The surface this nanobody covered had an aromatic side, with exposed tryptophan, tyrosine and phenylalanine rings, and beside it a loop and short helix rich in acidic residues. It belongs to an LSM domain protein from Staphylococcus marylandisciuri. Everything you'll hear about, structures and outcomes alike, was computed from predicted interfaces rather than measured.

Here is the target: MSFKLWEFEYKQVEMRLDNGKILKGTAFDFDDKEDNDSGYDSISIKTAGGTFDIDENRIVSIKEIK

And here is the starting nanobody: QVQLQESGGGLVQPGGSLRLSCAASGSISSRNYMGWYRQAPGKQREPVAISLSGGRTRYAEPVKGRFTISRDNAQNKVYLQMNSLKPEDTAVYYCWLKYARSSDASWGQGTQVTVSS

Backbone model:
């Protein structure tokens, strides 16, 4: 499922991963799939616990939060 | 270190058009992402339009069909043609640039767009 990840840039988001982990923080640093070695769109998330770079195929859901 | 300067903002009536320009101080290439983001008072900065590597484009849903991004790599410029403007398009519009696969981004100072009847 496509999440239109670029549209979340610089927003506060909640992201649920395929390993059950839930990340909350600021989305940033979108990269298009044609520029990634993985072949997936990617986005980073800056959380209280660190910064994570996430390929779209690992994301179960993403939504904007306040 | 690339510096970005926007121009073309202003006051316009609903239904009107504006064209924003952004000049980059250094060379840009087809590998750079360049784009436009906006921030209305009291809201988070949000994506508007992006030109990806190789000239692929994406648009945020609220502006699809009304806004067109274009770029001129030879002149180190990116443009945003805004048609059918609505009051909800009122914001400071920022030019933005990053290299693909890099986390470093450059921002312009912003240009005010006000759509008011």
């Amino acid at each position: 499922m496509s999440f239109k990840l670029w549209e979340f840039e610089y927003k506060q988001v909640e992201m649920r991963l395929d390993n059950g982990k839930i990340l909350k923080g600021t989305a940033f640093d979108f990269d298009d799939k044609e520029d990634n070695d993985s072949g997936y769109d990617s986005i980073s998330i800056k959380t209280a616990g660190g910064t994570f770079d996430i390929d779209e195929n690992r994301i179960v859901s993403i939504k904007e939060i306040k | 270190q690339v510096q970005l300067q926007e121009s073309g903002g202003g006051l316009v009536q609903p239904g009107g058009s504006l064209r924003l320009s952004c000049a980059a101080s250094g060379s840009i290439s087809s590998r750079n992402y360049m784009g436009w983001y906006r921030q209305a008072p009291g809201k988070q900065r949000e994506p508007v339009a992006i030109s990806l590597s190789g000239g692929r484009t994406r648009y945020a849903e609220p502006v699809k069909g009304r806004f067109t991004i274009s770029r001129d790599n030879a002149q180190n410029k990116v443009y945003l043609q805004m048609n059918s403007l609505k009051p909800e398009d009122t914001a400071v519009y920022y030019c933005w640039l990053k290299y693909a696969r890099s986390s470093d981004a450059s921002w312009g100072q912003g240009t005010q767009v006000t759509v008011s009847s």

Numbering runs sequentially along each chain, with no antibody scheme. Each candidate was built on the best design so far, which I'll call the reference, and compared with it.

We began in the binder's CDR3 with S to R at position 102, where serine only grazed the target's D29. The edit was predicted to strengthen binding, and this became the reference. Arginine also only grazed D29, so contacts don't explain the gain, though a positive charge may suit so acidic a neighborhood.

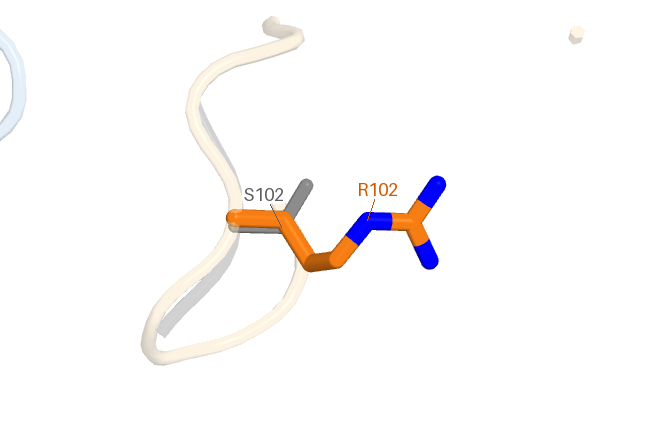
S to R at position 102, with no target residue close enough to draw; close-ups show old side chains gray, new ones orange and target residues blue. Each close-up shows one of several predicted models, with close polar atoms joined by dashes; the text goes by what most predictions agree on, which may be fewer bonds.

Next came I to G at position 50 in CDR2, where isoleucine rested against the target's W6. Computed binding went down sharply. Glycine made no steady contact, and the binder's Y37 and W96 lost their hydrogen bonds to target W6 and Y10. Removing the side chain probably left a hollow beside the tryptophan.

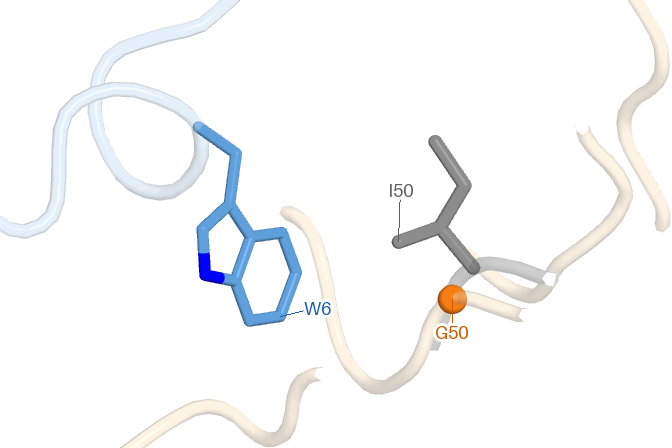
I to G at position 50, with target W6.

One candidate combined R to Y at position 58, R to K at position 101 and R to S at position 102. R58 had lain against target W6 and F30 and formed salt bridges with D32 and D41; R101 had held D31, D35 and D37; R102 had brushed D29. It scored far below the reference. Y58 kept the ring contacts and hydrogen-bonded to D32, while K101 gave up D37 and reached N36. The binder's Y37 lost its hydrogen bonds to W6 and E9. Shedding positive charge may have hurt, but no single edit can be blamed.

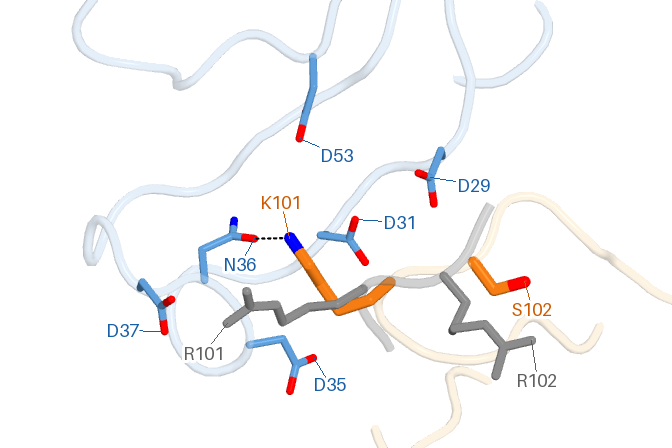
R to K at position 101 and R to S at position 102, with target D29, D31, D35, N36, D37 and D53.

What about I to L at position 50, exchanging the side chain on target W6 for its isomer? That was expected to reduce affinity. Leucine touched both W6 and F30, but the binder's E61 lost its backbone hydrogen bond to target E7. Perhaps the different branching shifted the fit.

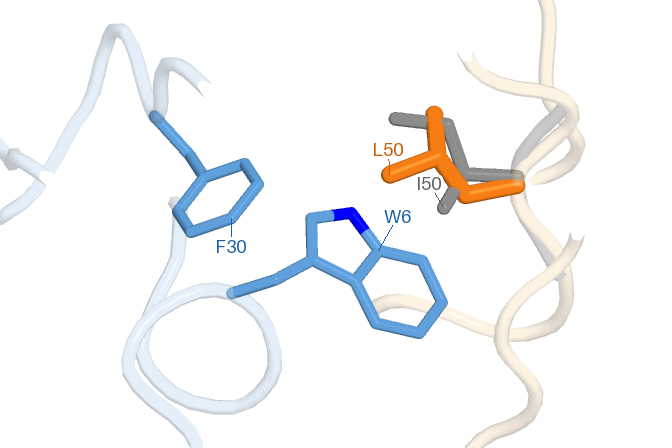
I to L at position 50, with target W6 and F30.

Then came Y to F at position 33, I to F at position 50 and R to Y at position 56. In CDR1, Y33 had hydrogen-bonded to target D35 and the backbone of D32. I50 had touched W6, and R56 had paired with D32 and D35. Together the edits were predicted to weaken binding severely. No reliable pose emerged, so the lost hydroxyl, added bulk and lost charge all remained suspects.

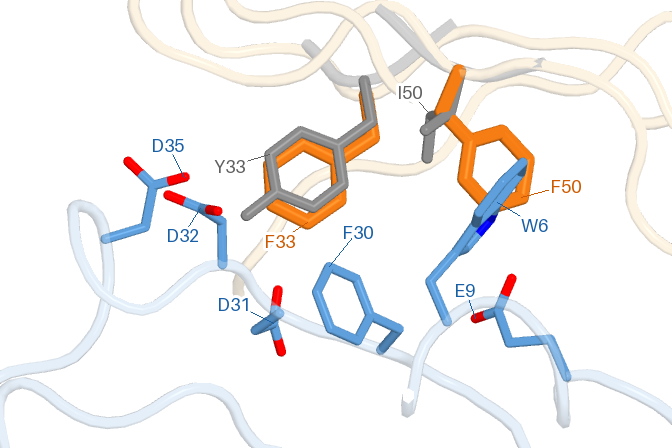
Y to F at position 33 and I to F at position 50, laid onto the earlier design's pose, with target W6, E9, F30, D31, D32 and D35.

R to H at position 58 changed only the arginine spanning target W6, F30, D32 and D41. Computed binding fell. Histidine kept just W6, probably because it is too short to cover both rings and, being mostly neutral, is less attracted to the acids.

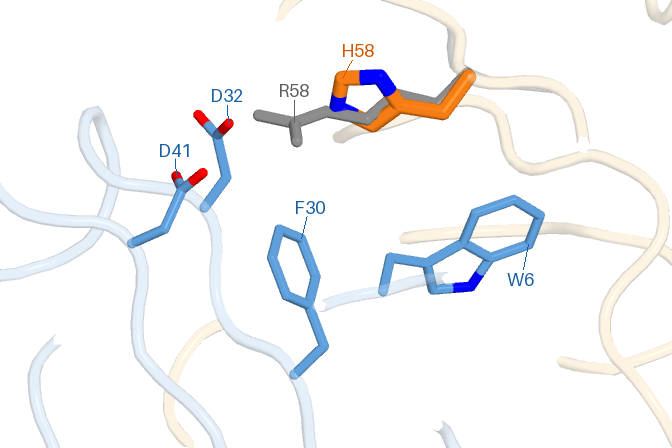
R to H at position 58, with target W6, F30, D32 and D41.

Another candidate carried Y to N at position 33, R to S at position 102 and A to S at position 105. The tyrosine had sat against target D31 and D35 and bonded to D32 and D35, while the others barely reached D29 and Y10. The trio was expected to reduce affinity greatly, and could not be placed on the target with confidence. Y33 had the most contact to lose, though this candidate did not isolate it.

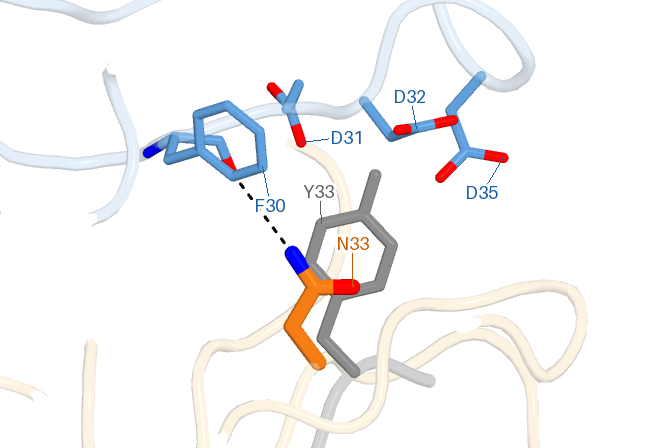
Y to N at position 33, with target F30, D31, D32 and D35.

With Y to Q at position 59, the edit fell on a CDR2 residue that skimmed target W6 and E7. The candidate scored about level with the reference and was not kept. Glutamine skimmed the same pair. The binder's A60 gained contact with W6 while its Q44 and R56 lost polar contacts, changes that may have cancelled out.

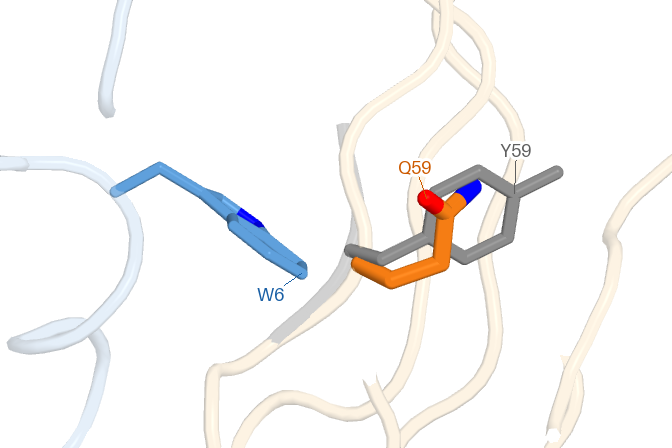
Y to Q at position 59, with target W6.

Next were S to T at position 53, R to K at position 101 and S to A at position 103. S53 had hydrogen-bonded to target D35, R101 had engaged D31, D35 and D37, and S103 had grazed D29. Computed binding hardly moved, and the reference stayed. Threonine preserved the D35 bond, lysine kept the backbone bond to D31, and alanine settled against D29. These conservative swaps seemed tolerable, at least together.

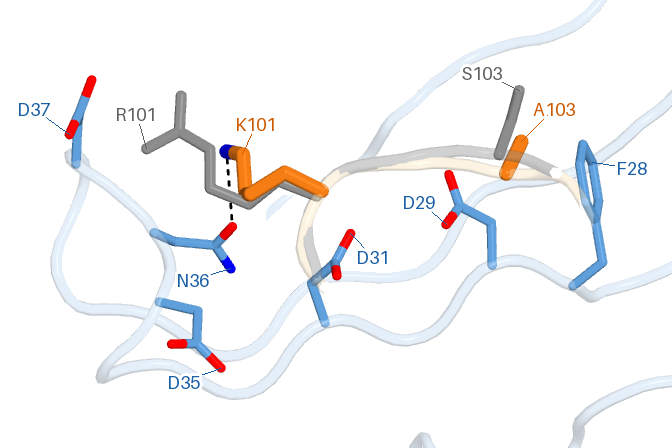
R to K at position 101 and S to A at position 103, with target F28, D29, D31, D35, N36 and D37.

Now consider R to K at position 58, A to P at position 100 and S to A at position 103. R58 had linked target W6 and F30 with D32 and D41, A100 had rested on D35, and S103 had lain at the edge of D29. This set was predicted to strengthen binding, and all three edits joined R102 in the new reference. Lysine still covered both rings but made no salt bridges, so those were apparently dispensable here. Proline stayed on D35 and may have stiffened CDR3, while alanine brushed F28 and D29. We can't divide the credit.

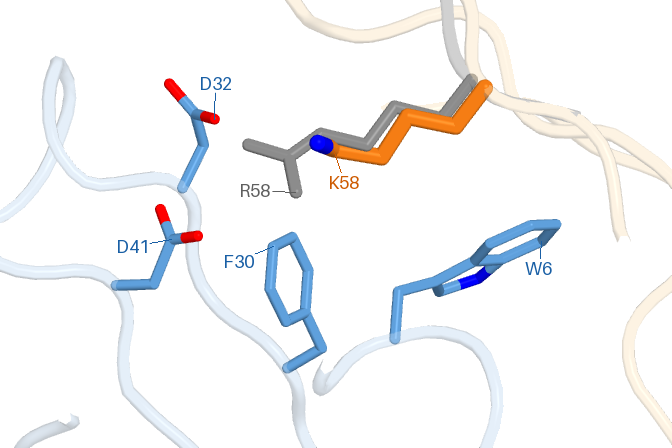
R to K at position 58, with target W6, F30, D32 and D41.

Y to N at position 33 was then tried alone, replacing the tyrosine bonded to target D35 and the D32 backbone. Computed binding dropped steeply, and no dependable pose was found. Asparagine can form hydrogen bonds, but probably could not reach those partners.

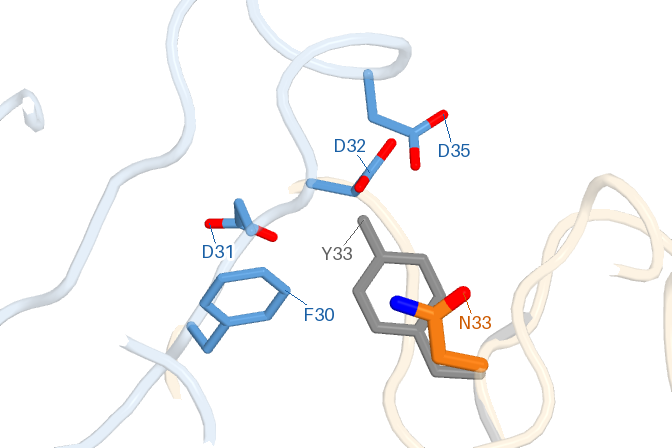
Y to N at position 33, laid onto the earlier design's pose, with target F30, D31, D32 and D35.

Y to H at position 33 put a different ring in place of that same partner of D32 and D35. It scored far below the reference, again without a trustworthy pose. A polar ring was apparently not enough; the site seemed to need tyrosine's length and the placement of its hydroxyl.

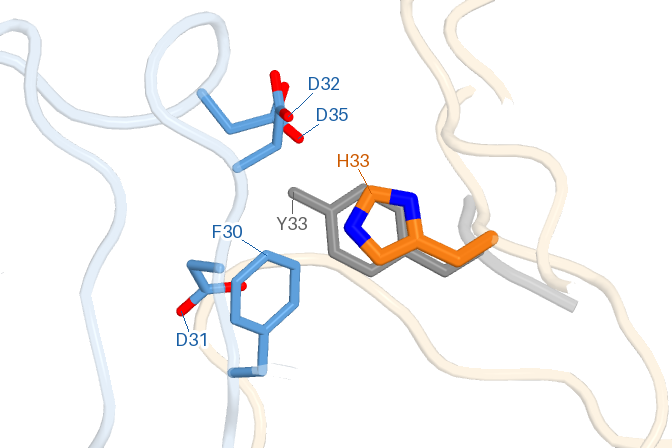
Y to H at position 33, with target F30, D31, D32 and D35.

Y to Q at position 59 returned on the current reference, where tyrosine still only skimmed target W6 and E7. This time it was expected to enhance affinity, and it was carried forward. Glutamine's contacts were just as faint, but the binder's K98 gained a hydrogen bond to the backbone of target F30. The effect was probably indirect and dependent on the surrounding edits.

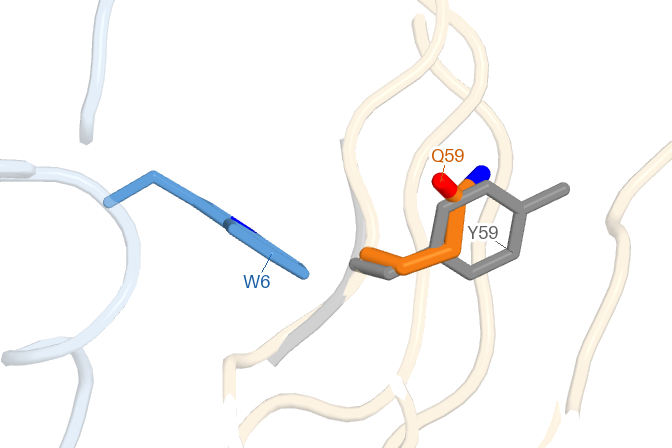
Y to Q at position 59, with target W6.

In CDR2, I to M at position 50, L to R at position 52 and Q to E at position 59 came together. The old residues had touched target W6, touched D32, and grazed W6 and E7, respectively. The combination was predicted to weaken binding greatly, and gave no credible pose. Crowding, or a new acid near target E7, might have contributed, but there were no contacts to inspect.

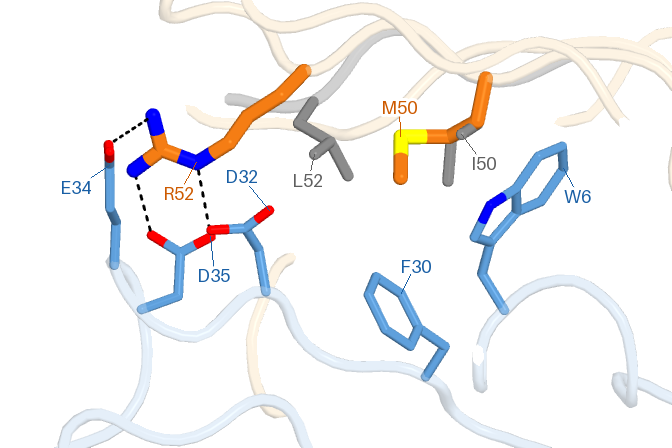
L to R at position 52 and I to M at position 50, with target W6, F30, D32, E34 and D35.

I to L at position 50 was also revisited, with isoleucine still lying on target W6. Computed binding went far down. Leucine again touched W6 and F30, and nothing in the contacts accounted for so large a loss. Shape seemed to matter here beyond simple hydrophobicity.

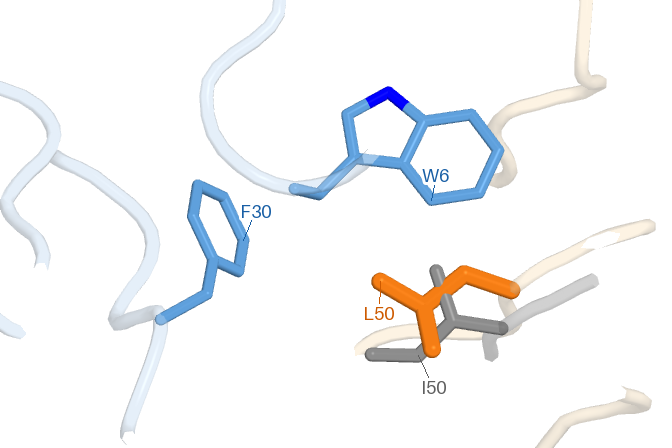
I to L at position 50, with target W6 and F30.

S to H at position 53 replaced a small hydrogen-bonding partner of target D35. That candidate scored below the reference. Histidine kept the bond, so the contacts offer no explanation, although a ring may fit less comfortably than serine or threonine.

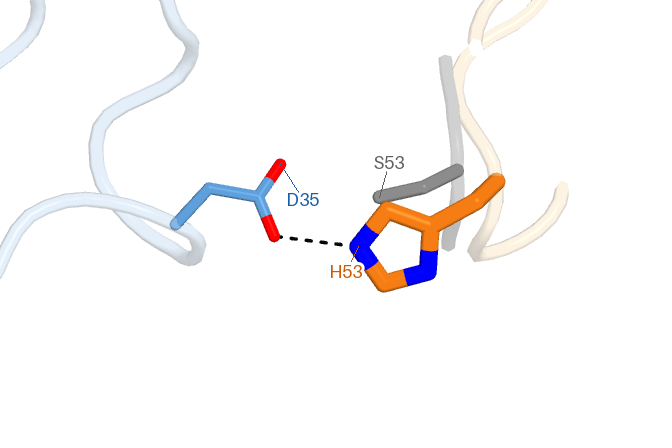
S to H at position 53, with target D35.

So the best design was the reference carrying K58, Q59, P100, R102 and A103. It scored far above the starting nanobody, with a confidently predicted interface.

Here is its sequence: QVQLQESGGGLVQPGGSLRLSCAASGSISSRNYMGWYRQAPGKQREPVAISLSGGRTKQAEPVKGRFTISRDNAQNKVYLQMNSLKPEDTAVYYCWLKYPRRADASWGQGTQVTVSS

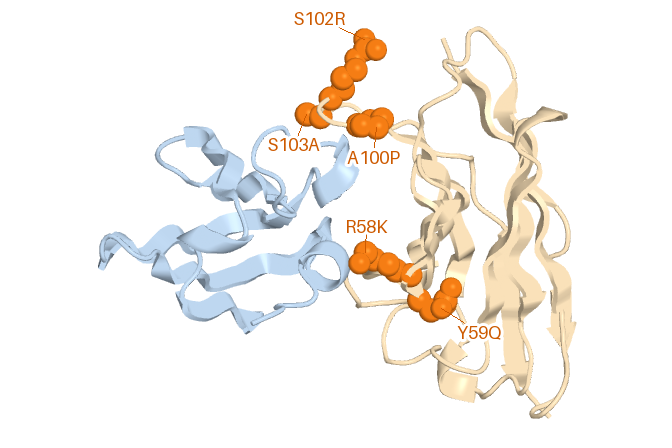
The whole final complex, with the target pale blue, the binder pale orange and side chains that differ from the start as orange spheres.

What, then, did this target want? On its aromatic side, the predictions favored isoleucine at binder position 50 against W6, and a long, positive side chain at 58 across W6 and F30. The binder's Y37, P47, W96 and W107 covered the stretch from target W6 to Y10, though they were never varied.

On the acidic side, the predictions favored tyrosine at 33, bonded to target D32 and D35, and a small hydroxyl-bearing residue at 53. Around them, the binder's R31, R56 and K98 paired with the acids, and R101 held D31 through its backbone. At the margins, arginine at 102 was favored, glutamine at 59 only in the later background, and P100 and A103 as a set with K58.

The things to avoid, on these predictions, were replacing Y33, emptying or reshaping position 50, and putting histidine at 53 or 58. And remember the leucine: it touched more of the target than isoleucine did, yet computed binding fell both times.